# Fitting an antibody Fv to the strands of a cupin barrel

A binding site built largely from β-strands poses a mixed chemical problem. Apolar side chains lie beside carboxylates and backbone groups, and a partner that displaces water from the polar atoms must replace their hydrogen bonds. Here an antibody Fv meets such a site on a Cupin 2 conserved barrel domain-containing protein. Every structure and binding outcome below comes from computation rather than experiment.

Target sequence: MAADAVQVAPDAYKVLFENDRVRLLEARLQPGATTAMHHHHDNLVYNLADGQAAFTDESGATVEVSLVAGSTMWSPAVDHSTHNTGSTEVRSLIFELKRPASN

Starting Fv: VH: EVQLVQSGAEVKKPGESLKISCKGSGYTFTKYYIGWVRQMPGKGLEWMGIIDPSDSKTRYSPSFQGQVTISADKSITTAYLQWSSLKASDTAMYYCARLNLKLAEAMDHWGQGTLVTVSS VL: DIVMTQTPLSSPVTLGQPASISCRSSQSLVFIYGILTLYWLQQRPGQPPRLLIYEASKRDSGVPDRFSGSGAGTDFTLKISRVEAEDVGVYYCMQSRKRPHTFGGGTKVEIK

The predicted pose of the binder on its target:
């Protein structure tokens, strides 16, 4: 499991709110920029701007996603890197869900 | 119109070298990976590997690592598959295909195929 | 490697009748943001493969609506609602969740 997103990519992720249940991040990634591999908890993304990004996981699998302002995207916990393949800033809110211990 | 045009059929003897080509047109060549797929006579499809033409980085299936070389020349929008020493077991149809990252690396366009026959 | 298992191997069908092809993966094909990294190819006799369905259920441009894909996780299905003569060929599933990408063994659809 990769290190936490805020630890690995502090220039891309800013903590807007955090308690023992959730963490809200603002993600900003300039055109052409790439983050190193990092970890997110289960998360819901709300996109603030149109954009394009490629997401690559630990296996090397890559998908390019068109980000639509106002749209939402759900992901279970993931290790990934992010590359802005568009010409504008990628800007999103990421709501991370902190898991209580479970069996 | 997106097109991938492959070089013509080859008849070779074991031990000979071969380089076959796949020329892309109708799209921005460096924005898509090119993959190679083998189909042995009467058999299914086998993923051989891919190349990113923008930086020439390759990934091979373990079954083909060290057996073939994938390359590209982006100035002429062409990808290549080559063998240094052919074997009779290399007799097959070889396809190139374009991988679209927006479609989760689906092979959205295919070349017409290059038949390679290796016999003594 | 992710093993892709297709059934049946051969599907003889009467013109105008449905056909159904199953593909099962040895691992989940769910990727980031719920993207299903499974697609279907059609190979007509003597032709290269053609993309039919991507992300398990989305038809590629120009693919007739009699083709539909479904599934989740590890179990996927391609259906042809009314088989036409031009649908004769071999159908392959393929996964792109992990490299190397792998294909199913193929299902031959033919008119009986």
């Amino acid at each position: 499991m990769a290190a936490d997103a805020v630890q690995v990519a502090p220039d891309a992720y800013k903590v807007l709110f955090e308690n023992d249940r959730v963490r809200l991040l603002e993600a900003r990634l300039q055109p052409g920029a790439t983050t190193a591999m990092h970890h997110h908890h289960d998360n819901l993304v709300y996109n603030l701007a149109d954009g394009q990004a490629a997401f690559t996981d630990e296996s090397g699998a890559t998908v390019e996603v068109s980000l639509v302002a106002g749209s939402t995207m759900w992901s279970p916990a993931v290790d990934h890197s992010t590359h802005n393949t568009g010409s504008t800033e990628v800007r999103s809110l990421i709501f991370e869900l902190k898991r209580p211990a479970s069996n | 119109e997106v097109q991938l045009v492959q070089s013509g059929a080859e008849v070779k003897k074991p031990g000979e070298s071969l380089k076959i080509s796949c020329k892309g047109s109708g799209y921005t060549f460096t924005k898509y990976y090119i993959g190679w797929v083998r189909q042995m006579p009467g058999k299914g499809l086998e993923w051989m590997g891919i190349i990113d033409p923008s930086d020439s980085k390759t990934r091979y299936s373990p079954s083909f690592q060290g057996q073939v070389t994938i390359s590209a020349d982006k100035s002429i929008t062409t990808a290549y598959l080559q063998w240094s020493s052919l074997k009779a077991s290399d007799t097959a149809m070889y396809y190139c295909a374009r991988l679209n990252l927006k479609l989760a690396e689906a092979m959205d366009h295919w070349g017409q195929g290059t038949l390679v026959t290796v016999s003594s | 490697d992710i093993v892709m298992t297709q059934t049946p191997l051969s599907s003889p069908v009467t013109l105008g009748q449905p056909a159904s092809i199953s593909c099962r993966s040895s691992q989940s094909l769910v990727f980031i943001y719920g993207i299903l990294t499974l697609y279907w190819l059609q190979q007509r006799p003597g032709q290269p493969p053609r993309l039919l369905i991507y992300e398990a259920s989305k038809r590629d441009s120009g693919v007739p609506d009699r083709f539909s894909g479904s599934g989740a996780g590890t179990d996927f299905t391609l259906k042809i609602s009314r088989v036409e003569a031009e649908d004769v060929g071999v159908y392959y599933c393929m996964q792109s969740r992990k490299r190397p990408h792998t294909f199913g063994g193929g299902t031959k659809v033919e008119i009986k």

Numbering is sequential along each chain. Binder residues carry the prefix VH or VL, and unprefixed residues belong to the target. Each step mutates the best design so far.

## 1. VL Tyr33Val + Ile35Phe + Lys98Leu

In CDR-L1, VL Tyr33 lies against Val45, Phe55, Met73, Trp74 and Ser75, and VL Ile35 against Val63. VL Lys98, in CDR-L3, touches Ser59. The variant is predicted to lose affinity.

Valine keeps Phe55 and Met73 and makes a backbone hydrogen bond to Ser75, phenylalanine stays on Val63, and leucine finds no lasting partner. Thinner coverage of the apolar patch may contribute, although the three effects cannot be separated.

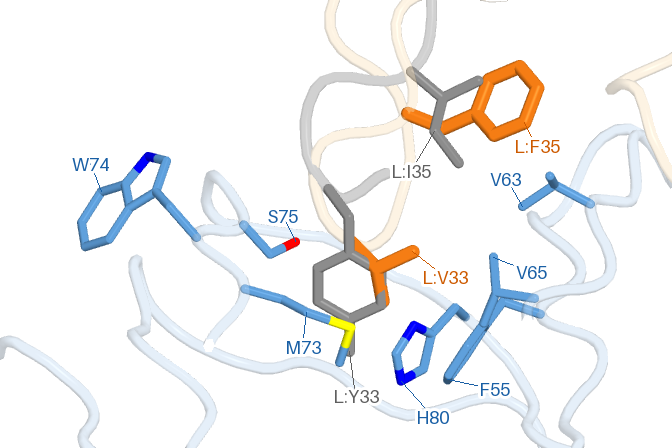
VL Tyr33Val + Ile35Phe near Phe55, Val63 and Met73, with old side chains gray, new ones orange and target residues blue. The close-ups each come from a single predicted structure, whose polar contacts are dashed; the text counts only contacts that most of the models share.

## 2. VH Ala104Leu + Glu105Arg + VL Tyr33Leu

In CDR-H3, VH Ala104 grazes Val63 and VH Glu105 grazes Thr62, while VL Tyr33 covers the apolar patch. In modelled binding, the variant is severely impaired.

No reliable binding geometry emerges, so contacts cannot distinguish the effects of added bulk, reversed charge and a missing ring.

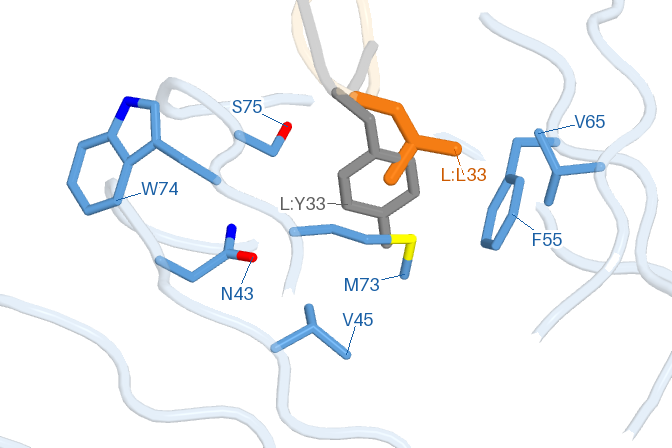
VL Tyr33Leu beside Val45, Phe55 and Met73.

## 3. VH Glu105Asp

VH Glu105, only marginally in contact with Thr62, is shortened by one methylene. The computed interaction loses strength against the starting design.

Aspartate touches Thr62 just as lightly, leaving the loss unexplained by contacts.

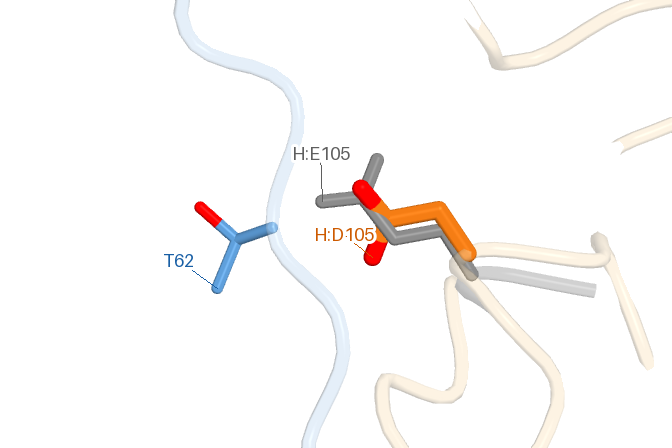
VH Glu105Asp beside Thr62.

## 4. VL Arg99Thr

VL Arg99 hydrogen-bonds to the backbone of Gly60. With threonine here, predicted affinity rises above that of the starting design, and the mutation is carried forward.

Threonine only brushes Ser59, but VH Arg59 in CDR-H2 takes over the Gly60 bond and VH Ala104 settles against Val63. The benefit therefore seems indirect, with the smaller residue perhaps letting VH sit closer.

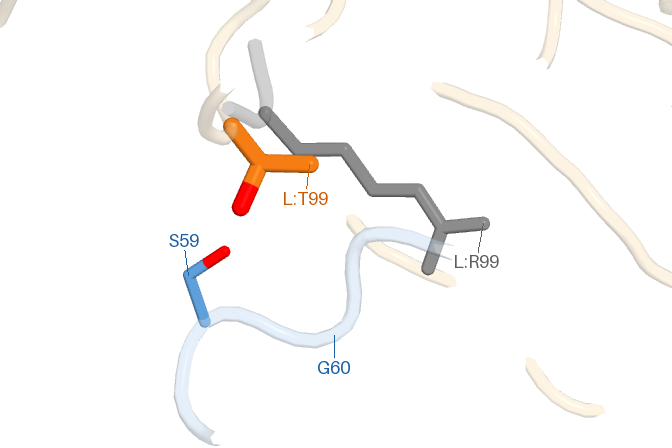
VL Arg99Thr near Ser59 and Gly60.

## 5. VL Arg97Thr

VL Arg97 forms a salt bridge with Asp57 and bonds through its backbone to Ser59. The threonine variant is expected to lose much of its affinity.

Threonine scarcely reaches Asp57 or Ala61, and VL Ile32 leaves Val78 and His80. VL Lys98 now pairs with Asp57, which suggests that a nearby positive charge alone cannot replace the well-placed arginine.

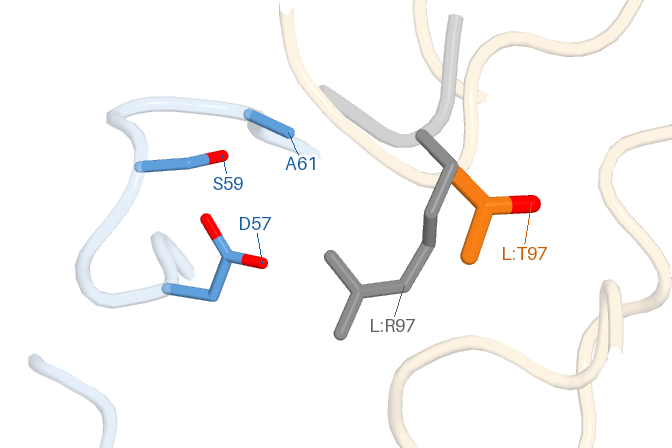
VL Arg97Thr near Asp57, Ser59 and Ala61.

## 6. VH Leu101Asn + Lys102His + VL Ile32Trp

VH Leu101 rests on Thr62 and shares a main-chain hydrogen bond with Glu64, which VH Lys102 also touches. VL Ile32 contacts Phe55, Val78 and His80. Predicted binding is greatly impaired.

The Fv cannot be placed with confidence. Crowding by tryptophan and disruption of CDR-H3 are both possible, but neither is isolated.

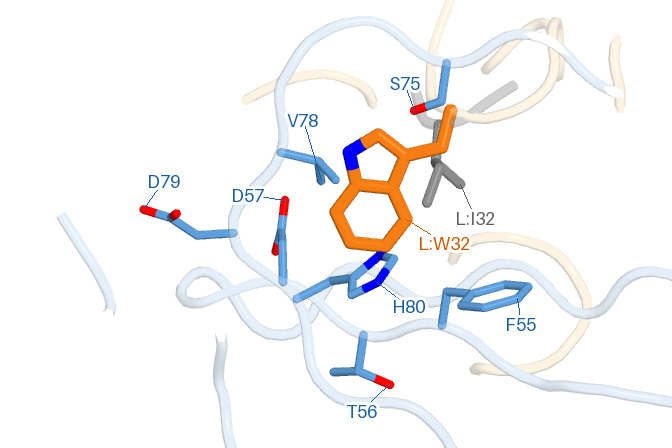
VL Ile32Trp among Phe55, Val78 and His80.

## 7. VH Leu101Ser + VL Phe31Tyr + Tyr33Phe

VH Leu101 lies along Thr62 and Glu64, VL Phe31 spans Asp57, Ala61, Thr62 and Val63, and VL Tyr33 covers the apolar patch. The modelled interaction is far weaker than that of the best design so far.

Serine adds a hydrogen bond to Glu64, the new tyrosine bonds to the Asp57 backbone, and phenylalanine makes a main-chain bond with Trp74. However, VH Arg59 shifts off Gly60 and VH Ala104 leaves Val63. The added bonds apparently fail to compensate for the altered fit.

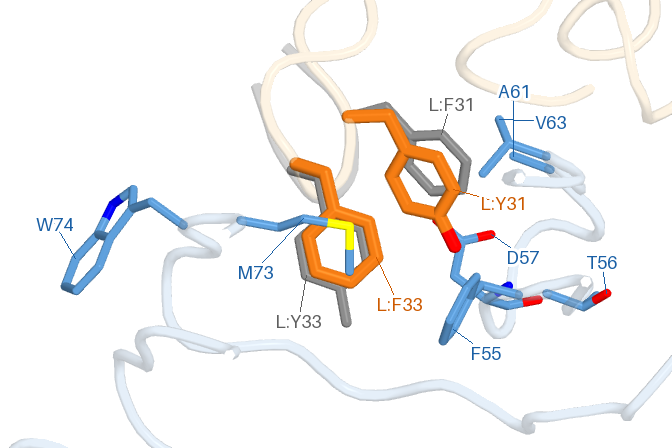
VL Phe31Tyr + Tyr33Phe near Phe55, Asp57, Val63 and Trp74.

## 8. VL Ile32Val

VL Ile32, seated against Phe55, Val78 and His80, gives up one carbon. Predicted affinity sinks below that of the best design so far.

Valine merely skims these residues, and VL Arg97 loses its backbone bond to Ser59. The position seems to need more reach than valine offers.

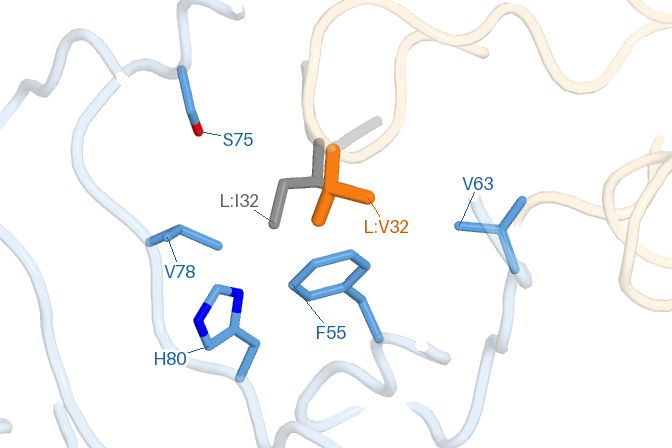
VL Ile32Val facing Phe55, Val78 and His80.

## 9. VL Phe31Tyr

A hydroxyl is added to the VL Phe31 ring, which spans Asp57 and Ala61 to Val63. The variant loses affinity in the prediction.

Tyrosine bonds to the backbones of Phe55, Asp57 and Ala61 but gives up Thr62. Desolvating and accommodating the hydroxyl may cost more than those bonds return.

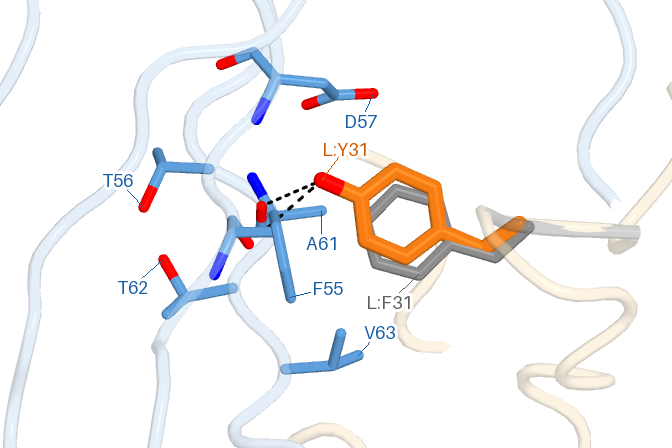
VL Phe31Tyr near Phe55, Asp57, Ala61 and Val63.

## 10. VH Arg59Lys + Leu101Tyr + VL Tyr33Phe

VH Arg59 bonds to the Gly60 backbone, VH Leu101 meets Thr62 and Glu64, and VL Tyr33 touches Val45, Phe55, Met73 and Ser75. Computed binding is strongly impaired.

Lysine bonds to the Ser59 backbone instead, the new tyrosine preserves the Glu64 bond, and phenylalanine exchanges Val45 for Val65. VH Ala104 again leaves Val63, possibly reflecting a poorer seating of VH.

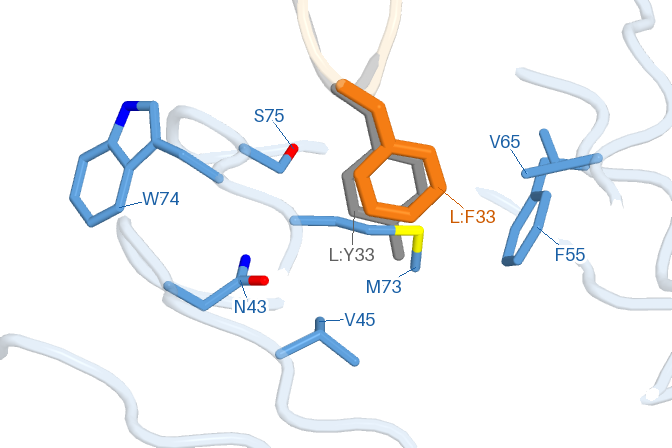
VL Tyr33Phe near Val45, Phe55, Val65 and Met73.

## 11. VH Glu105Leu + VL Phe31Tyr + Arg97Tyr

In the best design so far, VH Glu105 bonds to the Thr62 backbone, while VL Phe31 and VL Arg97 both engage Asp57. The variant's predicted interaction loses a great deal of strength.

Leucine touches Thr62 without the bond, and VL Tyr97 only grazes Ala61. VL Tyr31 hydrogen-bonds to Asp57, but the salt bridge is gone. Steps 5 and 9 suggest that both VL mutations contribute.

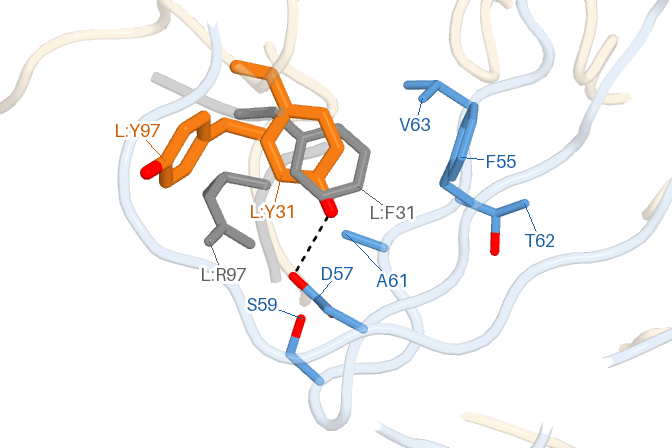
VL Phe31Tyr + Arg97Tyr around Asp57, Ser59 and Ala61.

## 12. VL Tyr33Phe

The only change is removal of the hydroxyl from VL Tyr33, which covers Val45, Phe55, Met73 and Ser75. Predicted affinity stays about level with the best design so far, and tyrosine is retained.

The ring again trades Val45 for Val65, and VL Ile32 loses Val78. The hydroxyl appears dispensable, so the losses in steps 7 and 10 probably involve the accompanying mutations.

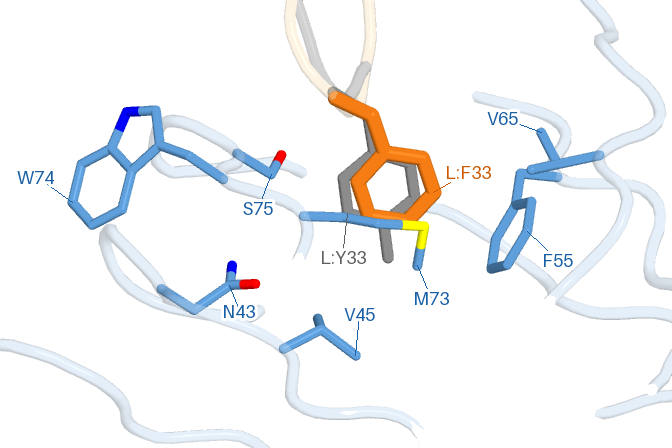
VL Tyr33Phe beside Val45, Phe55, Val65 and Ser75.

## 13. VH Arg59Trp + Leu101Phe + VL Ile32Glu

VH Arg59 holds Gly60, VH Leu101 lies along Thr62 and Glu64, and VL Ile32 contacts Phe55, Val78 and His80. The variant is predicted to gain affinity, and all three mutations are carried forward.

Tryptophan has no persistent target contact, and phenylalanine keeps the contacts of leucine. Glutamate lies against Val78 and His80 and hydrogen-bonds to the latter, while VL Phe31 exchanges Thr62 for Phe55. A carboxylate suits a histidine partner and could explain the gain, but no mutation can be credited individually.

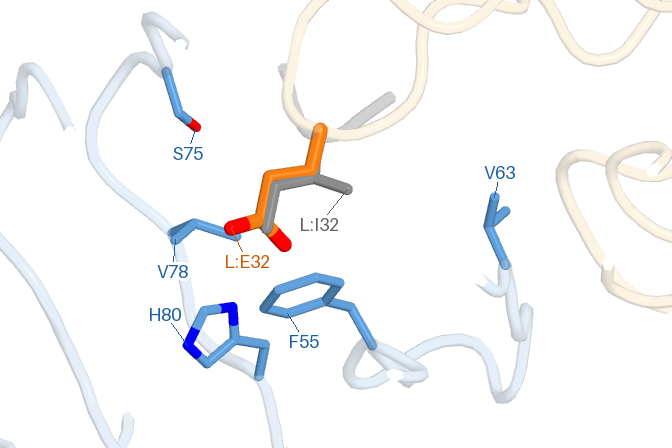
VL Ile32Glu near Phe55, Val78 and His80.

## 14. VH Phe101Asn + Lys102Tyr + VL Tyr33Gly

VH Phe101 and VH Lys102 together cover Thr62 and Glu64, and VL Tyr33 occupies the apolar patch. Binding is expected to be heavily impaired.

No dependable complex is obtained. Glycine would leave the patch uncovered and loosen CDR-L1, although the VH mutations may also matter.

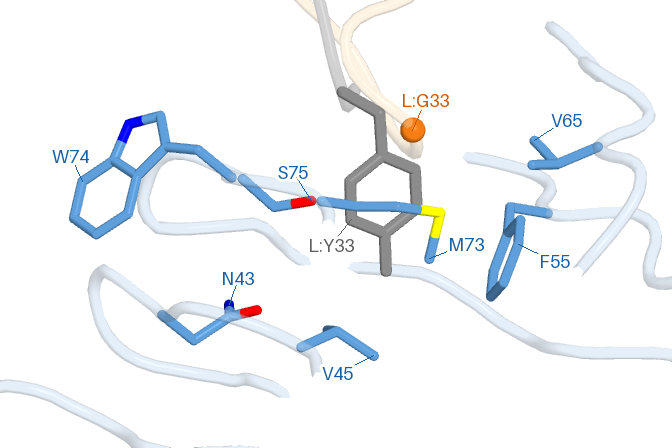
VL Tyr33Gly beside Val45, Phe55 and Met73.

## 15. VL Phe31Asn

VL Phe31 now contacts Phe55, Asp57, Ala61 and Val63. With asparagine, the modelled interaction weakens sharply against the best design so far.

The variant has no trustworthy placement on the target. A small polar amide presumably cannot replace the broad apolar face of the ring.

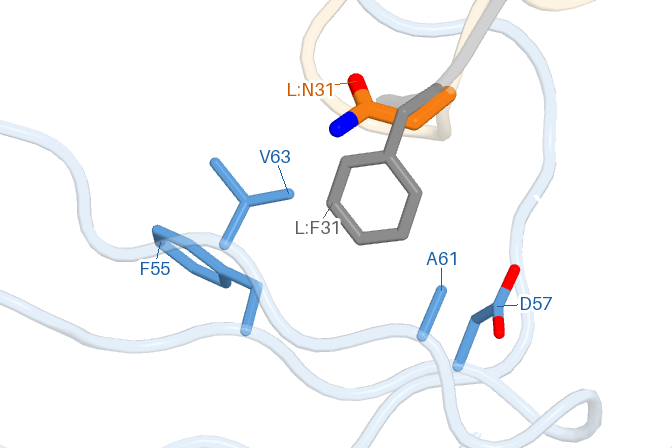
VL Phe31Asn laid onto the earlier design's pose, near Phe55, Asp57, Ala61 and Val63.

## The resulting design and the demands of the site

The best design overall carries VH Arg59Trp + Leu101Phe + VL Ile32Glu + Arg99Thr. Its interface is modelled with confidence, and its predicted binding is far better than that of the starting Fv.

Final Fv: VH: EVQLVQSGAEVKKPGESLKISCKGSGYTFTKYYIGWVRQMPGKGLEWMGIIDPSDSKTWYSPSFQGQVTISADKSITTAYLQWSSLKASDTAMYYCARLNFKLAEAMDHWGQGTLVTVSS VL: DIVMTQTPLSSPVTLGQPASISCRSSQSLVFEYGILTLYWLQQRPGQPPRLLIYEASKRDSGVPDRFSGSGAGTDFTLKISRVEAEDVGVYYCMQSRKTPHTFGGGTKVEIK

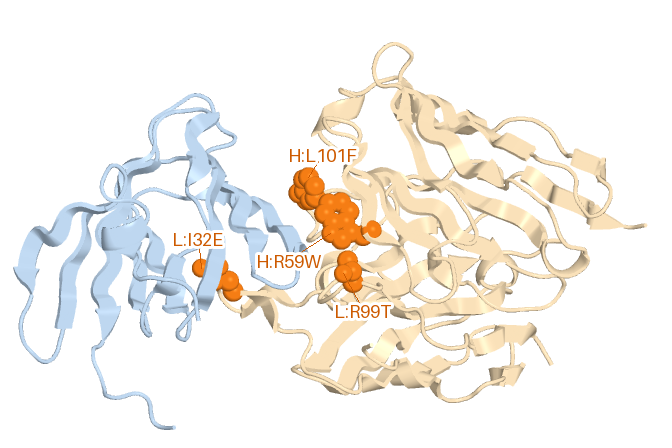
The final complex, with the target pale blue, the binder pale orange and side chains that differ from the start as orange spheres.

The predictions favor two aromatic anchors in CDR-L1: phenylalanine at VL 31, against Phe55 and Val63, and tyrosine or phenylalanine at VL 33, over Phe55 and Met73. Between them, VL 32 should reach Val78 and His80, as glutamate does in the best combination. CDR-L3 fares best with arginine at VL 97 opposite Asp57, and with threonine rather than arginine at VL 99. In CDR-H3, the favored arrangement has an apolar VH 101 on Thr62 with its main chain bonded to Glu64, VH Ala104 against Val63, and glutamate at VH 105 reaching the Thr62 backbone.

The predictions argue against removing either ring, adding a hydroxyl at VL 31, shortening VL 32 or VH 105, and replacing VL Arg97. They also caution against pursuing extra hydrogen bonds at the expense of close packing along the strands.